Shaping a helical minibinder against a TNT-related toxin protein

A tryptophan on a short helix marks one end of this site on the glycohydrolase toxin TNT-related protein of Sporofaciens musculi. Beyond it lie a pair of aspartates, several nonpolar side chains and a helix rich in charge. Every structure and outcome described here is a model's prediction, not an experimental result.

The target sequence is: MKNDKGEIISGIRQLKKPEYGTGKNNRFGQPIVNWNYLSKYADDDGFDIRNIESNGKHTIEYILPYGSRIIRYGSEIGHFSSPKGTAYEELSLPYIPESMEYNEYKVIADNVRIVCVVDKGIVAPGFDSLGGAVQYLHPITIREAVKKGMLERI

The starting binder, 86 residues long, is: MSEESKKVAEKRLKRAKKRFKKHLEVMPKYFPEKFQEEYKIKVDLNLEIFRKQFKEAMENDDEDFDGLIEIFFEDLEEVSDFFESQ

The predicted pose of the binder on its target:
């Protein structure tokens, strides 16, 4: 696992504050998160329902442009990413960023044969953060997107 | 399990089901049609196992819903890997 500086970290993601967890650990030794710290404005996927995209809804289908860079804090079995340069504080995550797996990807889908389409929106407040990051929800895991030639790990 | 915790668990399950549906819309395009029926059978079995595990976790006040969801998607990827290797 690597942090956002590319340094290999060992071990288990850690909460920014103990109250963001239940006090218990999961079967992998990681803290079980108290998801009640998400804002009432968060939809099921953490998108801010107050956001208005060009389609008049709070999320919009968006084709990630060839060559663009995206990042993810979390395991590659996850479905979320954000544009490169997104401030961690805008992601409304409960963890210490240095304790998270971090990867950068280049979009290599040519958008002709292989199309990298996501749901795009804005992260709602949560875990004492205001949110505000652009968030991409991928239809398959990041690991599968890499295997399918949509994304390339940097 | 409290009403508040039950609502959170149900939102996590709803989120996982939505992602599963998206997975089913995308992944079959990556292997031959002759495998589609067997693929569907295997992913439906994985879904049934996951639903049972999630229900049991709720009944036993095991709050590790996100861990179960992560395992579910890891298992789905193993199914995809199998059919891509054929």
């Amino acid at each position: 696992m690597k942090n956002d500086k590319g340094e290999i970290i060992s071990g288990i993601r850690q909460l920014k504050k103990p109250e963001y967890g239940t006090g218990k650990n999961n079967r992998f030794g990681q803290p079980i998160v108290n998801w009640n710290y998400l804002s009432k404005y968060a939809d099921d996927d953490g998108f801010d329902i107050r956001n208005i995209e060009s389609n008049g809804k709070h999320t919009i289908e968006y084709i990630l442009p060839y060559g663009s860079r995206i990042i993810r804090y979390g395991s590659e079995i996850g479905h979320f990413s954000s544009p490169k340069g997104t401030a961690y504080e805008e992601l409304s995550l409960p963890y210490i960023p240095e304790s998270m797996e971090y990867n950068e990807y280049k979009v290599i889908a040519d958008n002709v044969r292989i199309v990298c389409v996501v749901d795009k929106g804005i992260v709602a407040p949560g875990f004492d953060s205001l949110g505000g990051a652009v968030q991409y929800l991928h239809p398959i895991t990041i690991r599968e997107a890499v295997k399918k030639g949509m994304l390339e790990r940097i | 399990m409290s009403e508040e915790s039950k609502k959170v668990a149900e939102k996590r399950l709803k989120r996982a089901k939505k992602r599963f549906k998206k997975h089913l819309e995308v992944m079959p395009k990556y292997f031959p049609e002759k495998f589609q029926e067997e693929y569907k059978i295997k992913v439906d079995l994985n879904l049934e196992i996951f639903r049972k595990q999630f229900k049991e976790a709720m009944e036993n006040d095991d709050e590790d819903f996100d861990g179960l969801i992560e395992i579910f998607f890891e298992d789905l990827e193993e199914v995809s890997d199998f059919f891509e290797s054929q």

The binder meets the site with its first and third helices and a loop. Each mutant is made from the working design, the best so far, and compared with it. Changes always refer to binder residues.

Our model suggests that leucine in place of Val8, arginine in place of Lys11, histidine in place of Arg12 and glutamine in place of Glu63 together enhance recognition. Arg11 rests against the target's Trp35 and hydrogen-bonds to its Asp44 backbone, while positions 8 and 12 loosen from that tryptophan. In the loop, Gln63 gains a hydrogen bond to target Thr22. No change can be credited alone, and all four enter the working design.

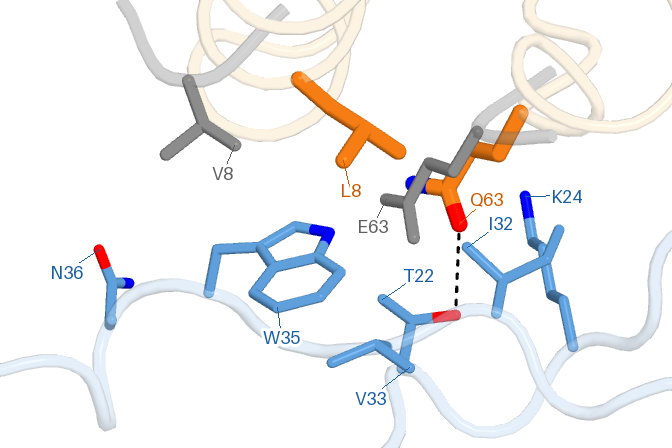
Glutamine for Glu63 and leucine for Val8 near target Thr22 and Trp35, with old side chains gray, new ones orange and target residues blue. Here and below, any dashes link polar atoms that lie close in one sampled model; the text counts only contacts that most of the models share.

Glutamate in place of Lys22, with alanine in place of Glu74, appears detrimental to predicted binding. Lys22, in the first helix, forms a salt bridge with target Asp119; glutamate sets like charges together instead, a plausible cost. Ala74 also gives up most of the contact with target Ile77.

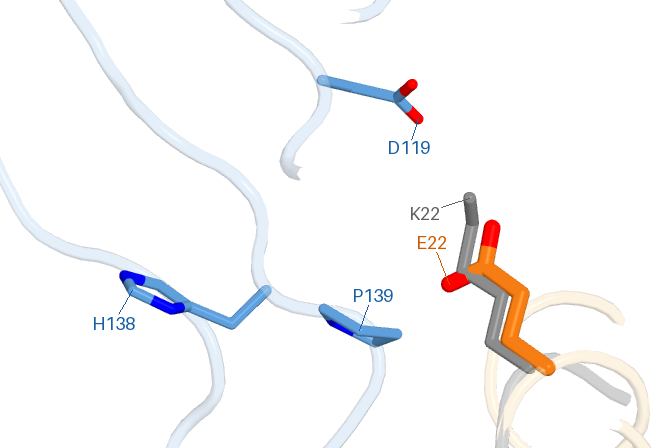
Glutamate for Lys22 near target Asp119 and Pro139.

With tyrosine in place of Ser80, the mutant is predicted to bind far more weakly. The third-helix serine has no steady partner, whereas the ring reaches target Lys148. Elsewhere, the binder's Arg19 and Val26 lose their packing against target Leu137 and Ile140, so the added bulk may unseat the first helix.

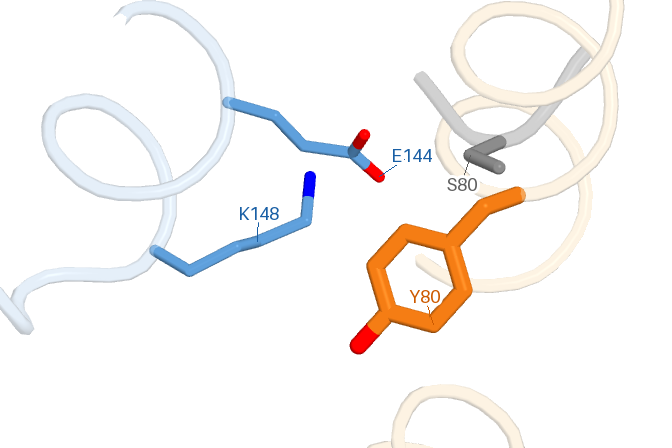
Tyrosine for Ser80 near target Glu144 and Lys148.

Introduce tryptophan in place of Phe73, and the result is a large improvement in predicted binding. This third-helix position keeps its contact with target His79 and now extends to Thr141. The broader indole ring probably covers surface that phenylalanine cannot reach. Trp73 joins the working design.

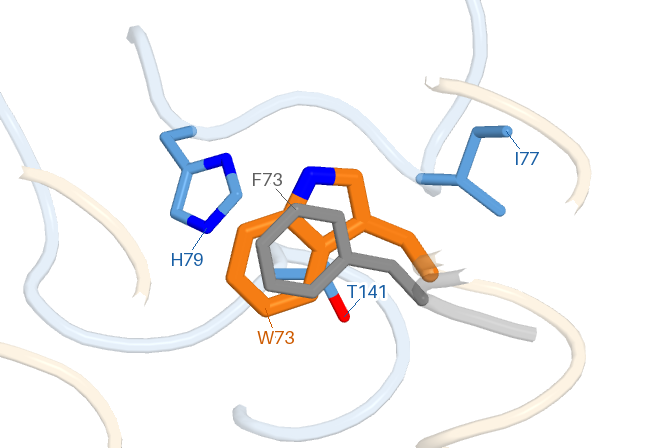
Tryptophan for Phe73 near target His79 and Thr141.

Set against this design, a mutant with phenylalanine in place of Lys18, methionine in place of Tyr30, leucine in place of Ile71 and lysine in place of Glu84 is weaker in the model. Positions 18 and 84 forfeit salt bridges to target Asp45 and Lys148, which may explain the decline. Met30 keeps the tyrosine's partners, while Leu71 only grazes target Arg27 and Phe28.

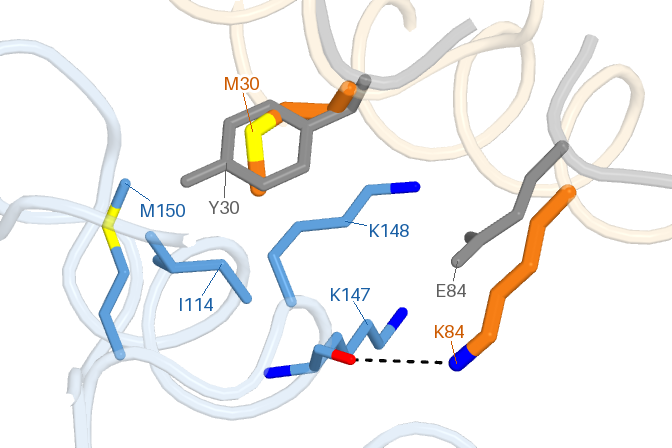
Methionine for Tyr30 and lysine for Glu84 near target Lys147, Lys148 and Met150.

For phenylalanine in place of Val26, valine in place of Met27, isoleucine in place of Gln63 and glutamate in place of Leu68, the forecast is much worse binding. Met27 lies along target Ile140, Glu144 and Lys148, a span that the short valine cannot cover, and Phe26 trades Ile140 for Val117. Glu68 gains a salt bridge to target Arg27, but the binder's Asp64 loses its own. Poorer packing around Ile140 is a likely contributor.

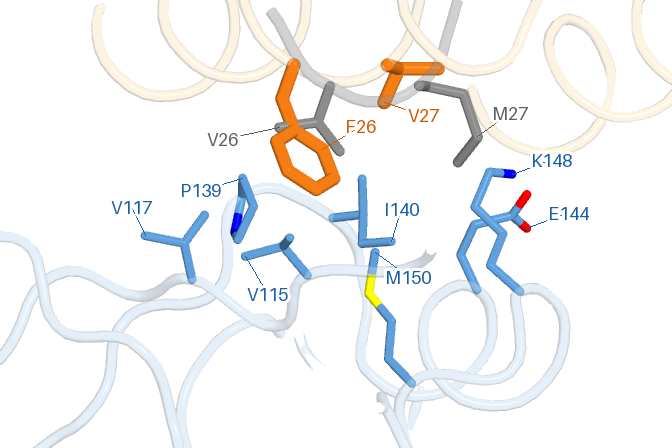
Phenylalanine for Val26 and valine for Met27 near target Pro139 and Ile140.

The model suggests that glutamine in place of Leu8, methionine in place of Arg15, asparagine in place of Asp62 and glutamine in place of Glu74 leave recognition about the same. Gln8 stays against target Trp35 and adds hydrogen bonds to Asn34 and Asn36, while Met15 loses the one to the Asp44 backbone. Gains and losses may cancel, and the working design stands.

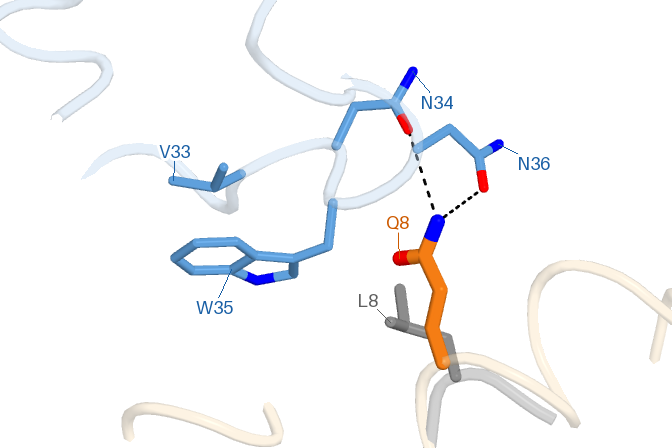
Glutamine for Leu8 near target Asn34, Trp35 and Asn36.

Valine in place of Arg15, tryptophan in place of Lys22, asparagine in place of Trp73 and aspartate in place of Glu77 appear highly detrimental to predicted binding. The model cannot place this mutant reliably, so only the old contacts offer clues. The changes remove the ring on target His79 and the lysine paired with Asp119, and shorten the acid that reaches Arg143 and Lys147.

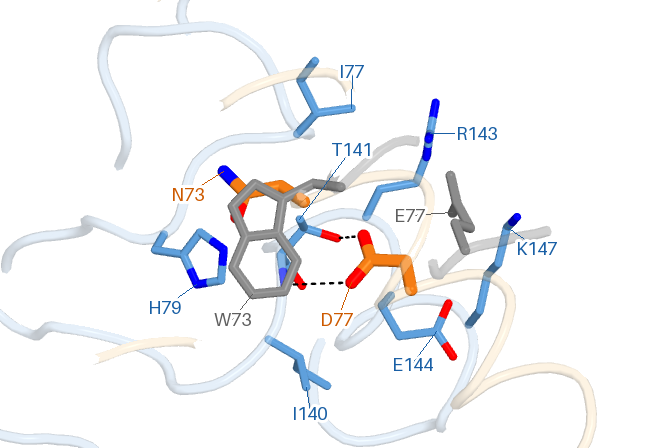
Aspartate for Glu77 and asparagine for Trp73 near target His79, Arg143 and Lys147.

Given arginine in place of Lys18, glycine in place of Gln63, lysine in place of Glu70 and isoleucine in place of Glu77, the binder is expected to bind far more weakly. Arg18 preserves the pairing with target Asp45, but isoleucine cannot form salt bridges to Arg143 and Lys147. The backbone hydrogen bond between binder His23 and target Pro139 also disappears, suggesting a disturbance that reaches both helices.

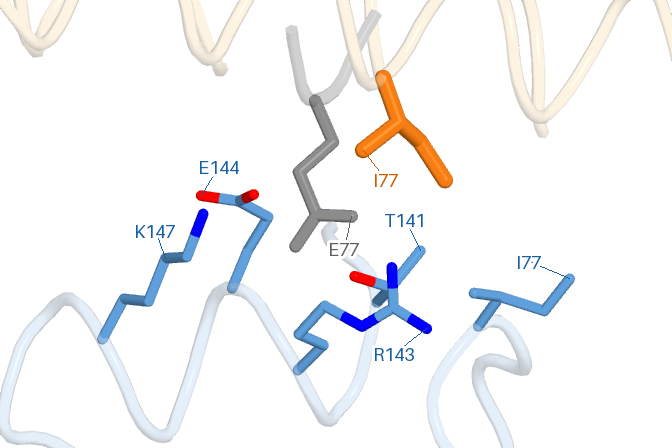
Isoleucine for Glu77 near target Arg143 and Lys147.

Introduce tyrosine in place of Gly67, and predicted binding hardly shifts. The ring settles against target Arg27 and Phe28, but the binder's Leu68 and Ile71 lose their contacts there. One side chain seems simply to displace others, and the change is not kept.

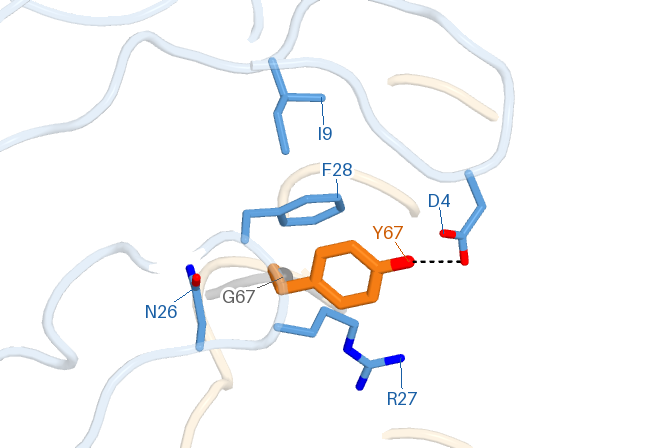
Tyrosine for Gly67 near target Arg27 and Phe28.

Methionine in place of Arg11 is roughly equivalent to the working design in the model. A salt bridge to target Asp44 gives way to packing on Trp35, so this position apparently accepts either chemistry. Arginine stays.

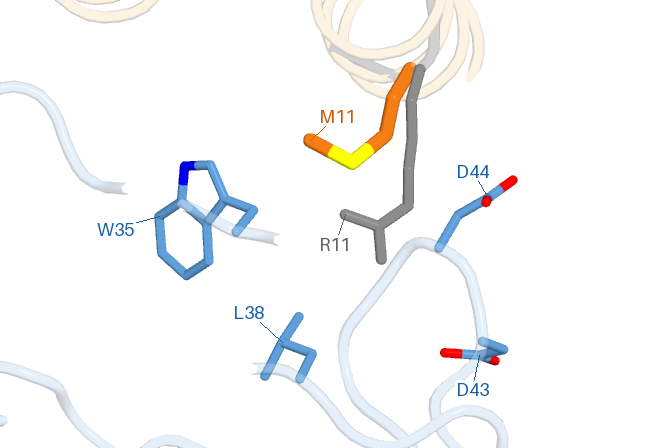
Methionine for Arg11 near target Trp35 and Asp44.

For methionine in place of Leu68, the forecast is little change in binding. Leucine lies against target Arg27 and methionine only brushes it, which suggests that this contact contributes little. Leucine stays.

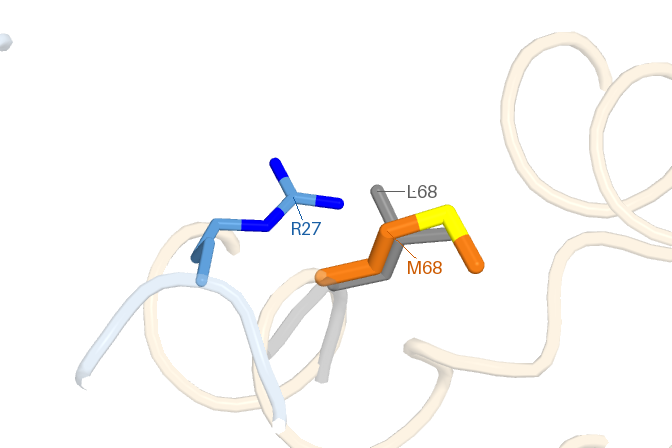
Methionine for Leu68 near target Arg27.

Our model suggests that arginine in place of Leu8, glutamate in place of Arg19, lysine in place of Ile71 and asparagine in place of Glu77 greatly hinder recognition. No dependable bound structure emerges. Arg19 normally pairs with target Asp45 while lying against His79, Phe80 and Leu137, so reversing its charge is one suspect. Removing the charge at binder position 77 is another.

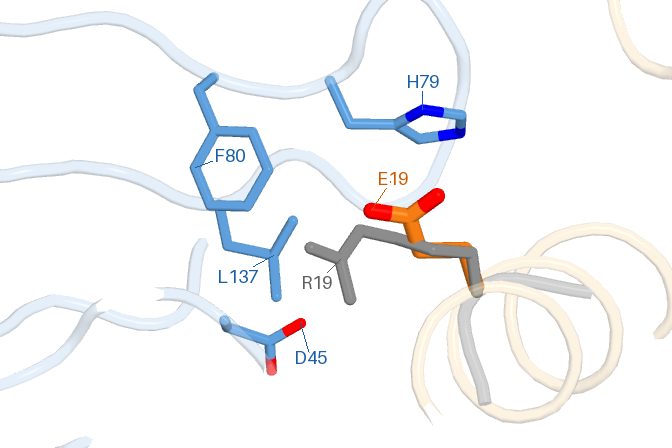
Glutamate for Arg19 near target Asp45, His79, Phe80 and Leu137.

Phenylalanine in place of both Tyr30 and Glu70 appears beneficial to predicted binding. Phe30 keeps target Lys148 and Met150 and adds Ile114; Phe70 keeps target Phe28 and Ile77 and adds Ile9. Both rings plausibly suit these largely nonpolar surroundings, though their shares cannot be separated. The binder's Glu74 also gains bonds to target Asn3 and Lys5. Both changes enter the working design.

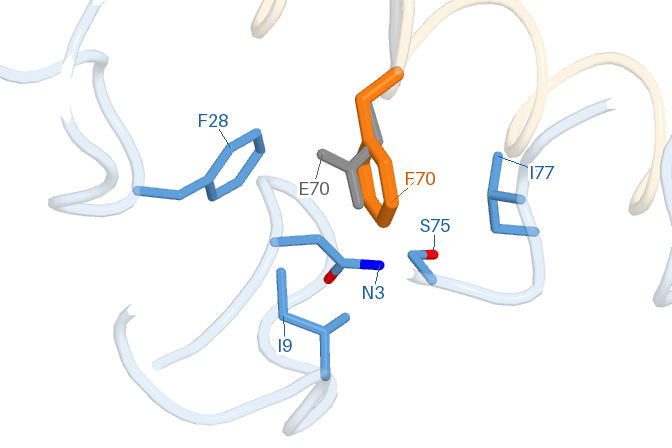
Phenylalanine for Glu70 near target Ile9, Phe28 and Ile77.

With asparagine in place of Ile71, the mutant is predicted to bind about as strongly as the working design. Packing against target Asp4, Arg27 and Phe28 largely disappears, so these contacts seem dispensable. The change is not kept.

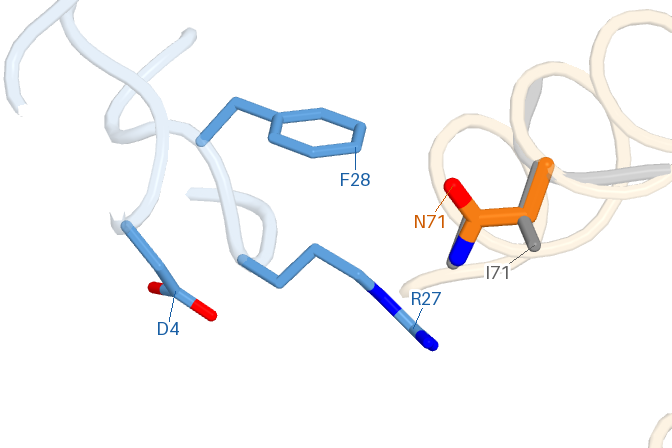
Asparagine for Ile71 near target Asp4, Arg27 and Phe28.

Introduce arginine in place of Lys18 and isoleucine in place of Leu76, and computed binding stays about level. Arginine pairs with target Asp44 as well as Asp45, while position 76 still only skims target Glu144. Either positive side chain seems adequate at 18, and neither change is kept.

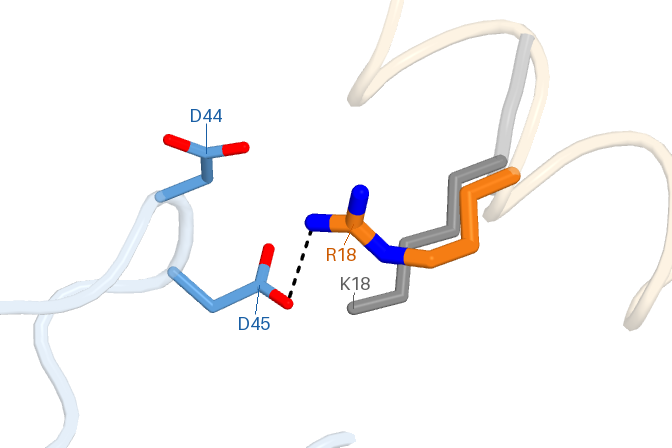
Arginine for Lys18 near target Asp44 and Asp45.

Against the working design, a mutant with glutamate in place of Asp66, glutamine in place of Ile71, aspartate in place of Glu74 and tyrosine in place of Leu76 is far weaker in the model. Glu66 and Tyr76 find target Trp35 and Glu144, but the shorter Asp74 loses its hold on Asn3, Lys5, Ile77 and Arg143. Binder His23 also loses its backbone bond to target Pro139. Since asparagine is tolerated at 71, lost reach at 74 or crowding at 76 seems the likelier cause.

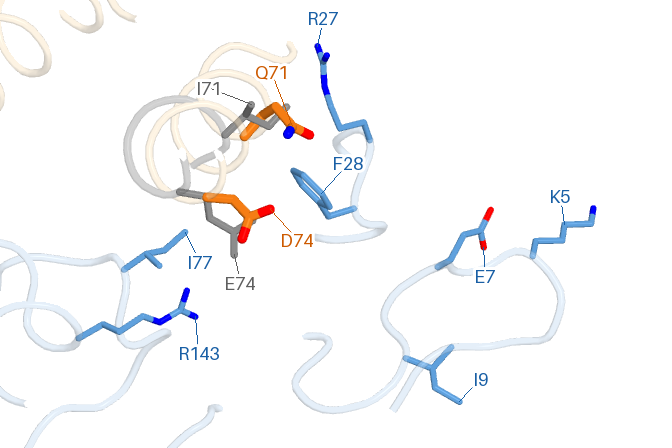
Aspartate for Glu74 and glutamine for Ile71 near target Lys5, Phe28 and Arg143.

For glycine in place of Arg11, leucine in place of Ile71, glutamine in place of Glu78 and tyrosine in place of Asp81, the forecast is much the same binding. Leu71 retains target Arg27 and Phe28. Salt bridges to target Asp44 and Lys147 vanish, but Asp81 also sits near the like charge of target Glu144, so its removal may bring some relief. None of these changes is kept.

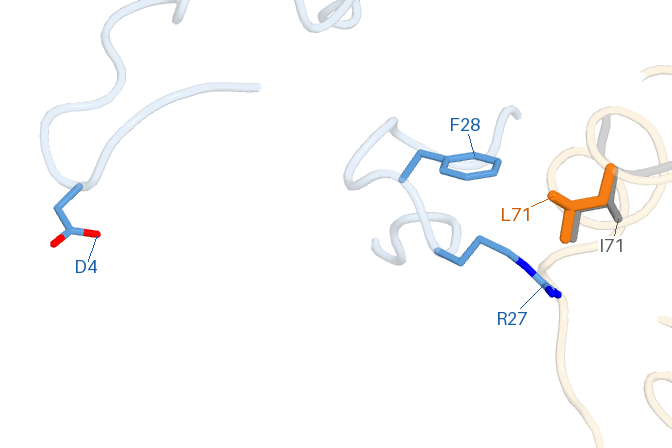
Leucine for Ile71 near target Arg27 and Phe28.

The best design overall carries Leu8, Arg11, His12, Phe30, Gln63, Phe70 and Trp73. It is predicted to bind far better than the starting binder, with a confidently modelled interface.

Its sequence is: MSEESKKLAERHLKRAKKRFKKHLEVMPKFFPEKFQEEYKIKVDLNLEIFRKQFKEAMENDDQDFDGLIFIFWEDLEEVSDFFESQ

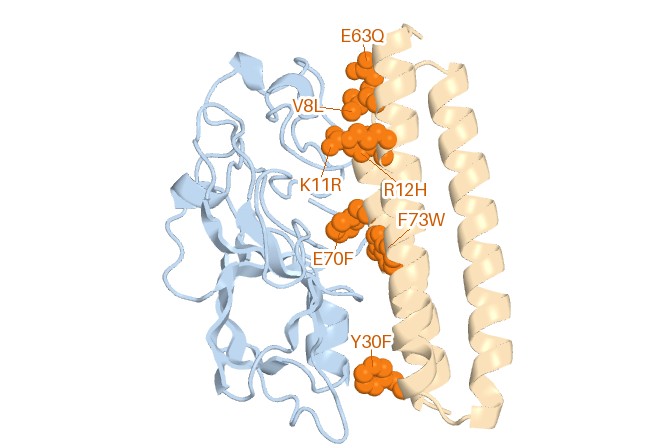
The final complex, with the target pale blue, the binder pale orange and side chains that differ from the start as orange spheres.

The predictions favor aromatic rings where the target offers surface to cover. The clearest case is tryptophan at binder position 73, over target His79 and Thr141. Phenylalanines at 30 and 70, tested together, suit the patches around target Met150 and Phe28. The binder's Val26 and Met27 cover target Ile140, beside the backbone bond from binder His23 to target Pro139.

They also favor matched charges, although this evidence comes from combined changes. Positive side chains at binder positions 18, 19 and 22 meet target Asp45 and Asp119, while glutamates at 77 and 84 meet target Arg143, Lys147 and Lys148. Binder positions 11, 67, 68 and 71 allow some latitude. The predictions argue against reversing those paired charges, shortening the side chains at binder positions 27, 74 and 77, or placing a bulky ring at 80.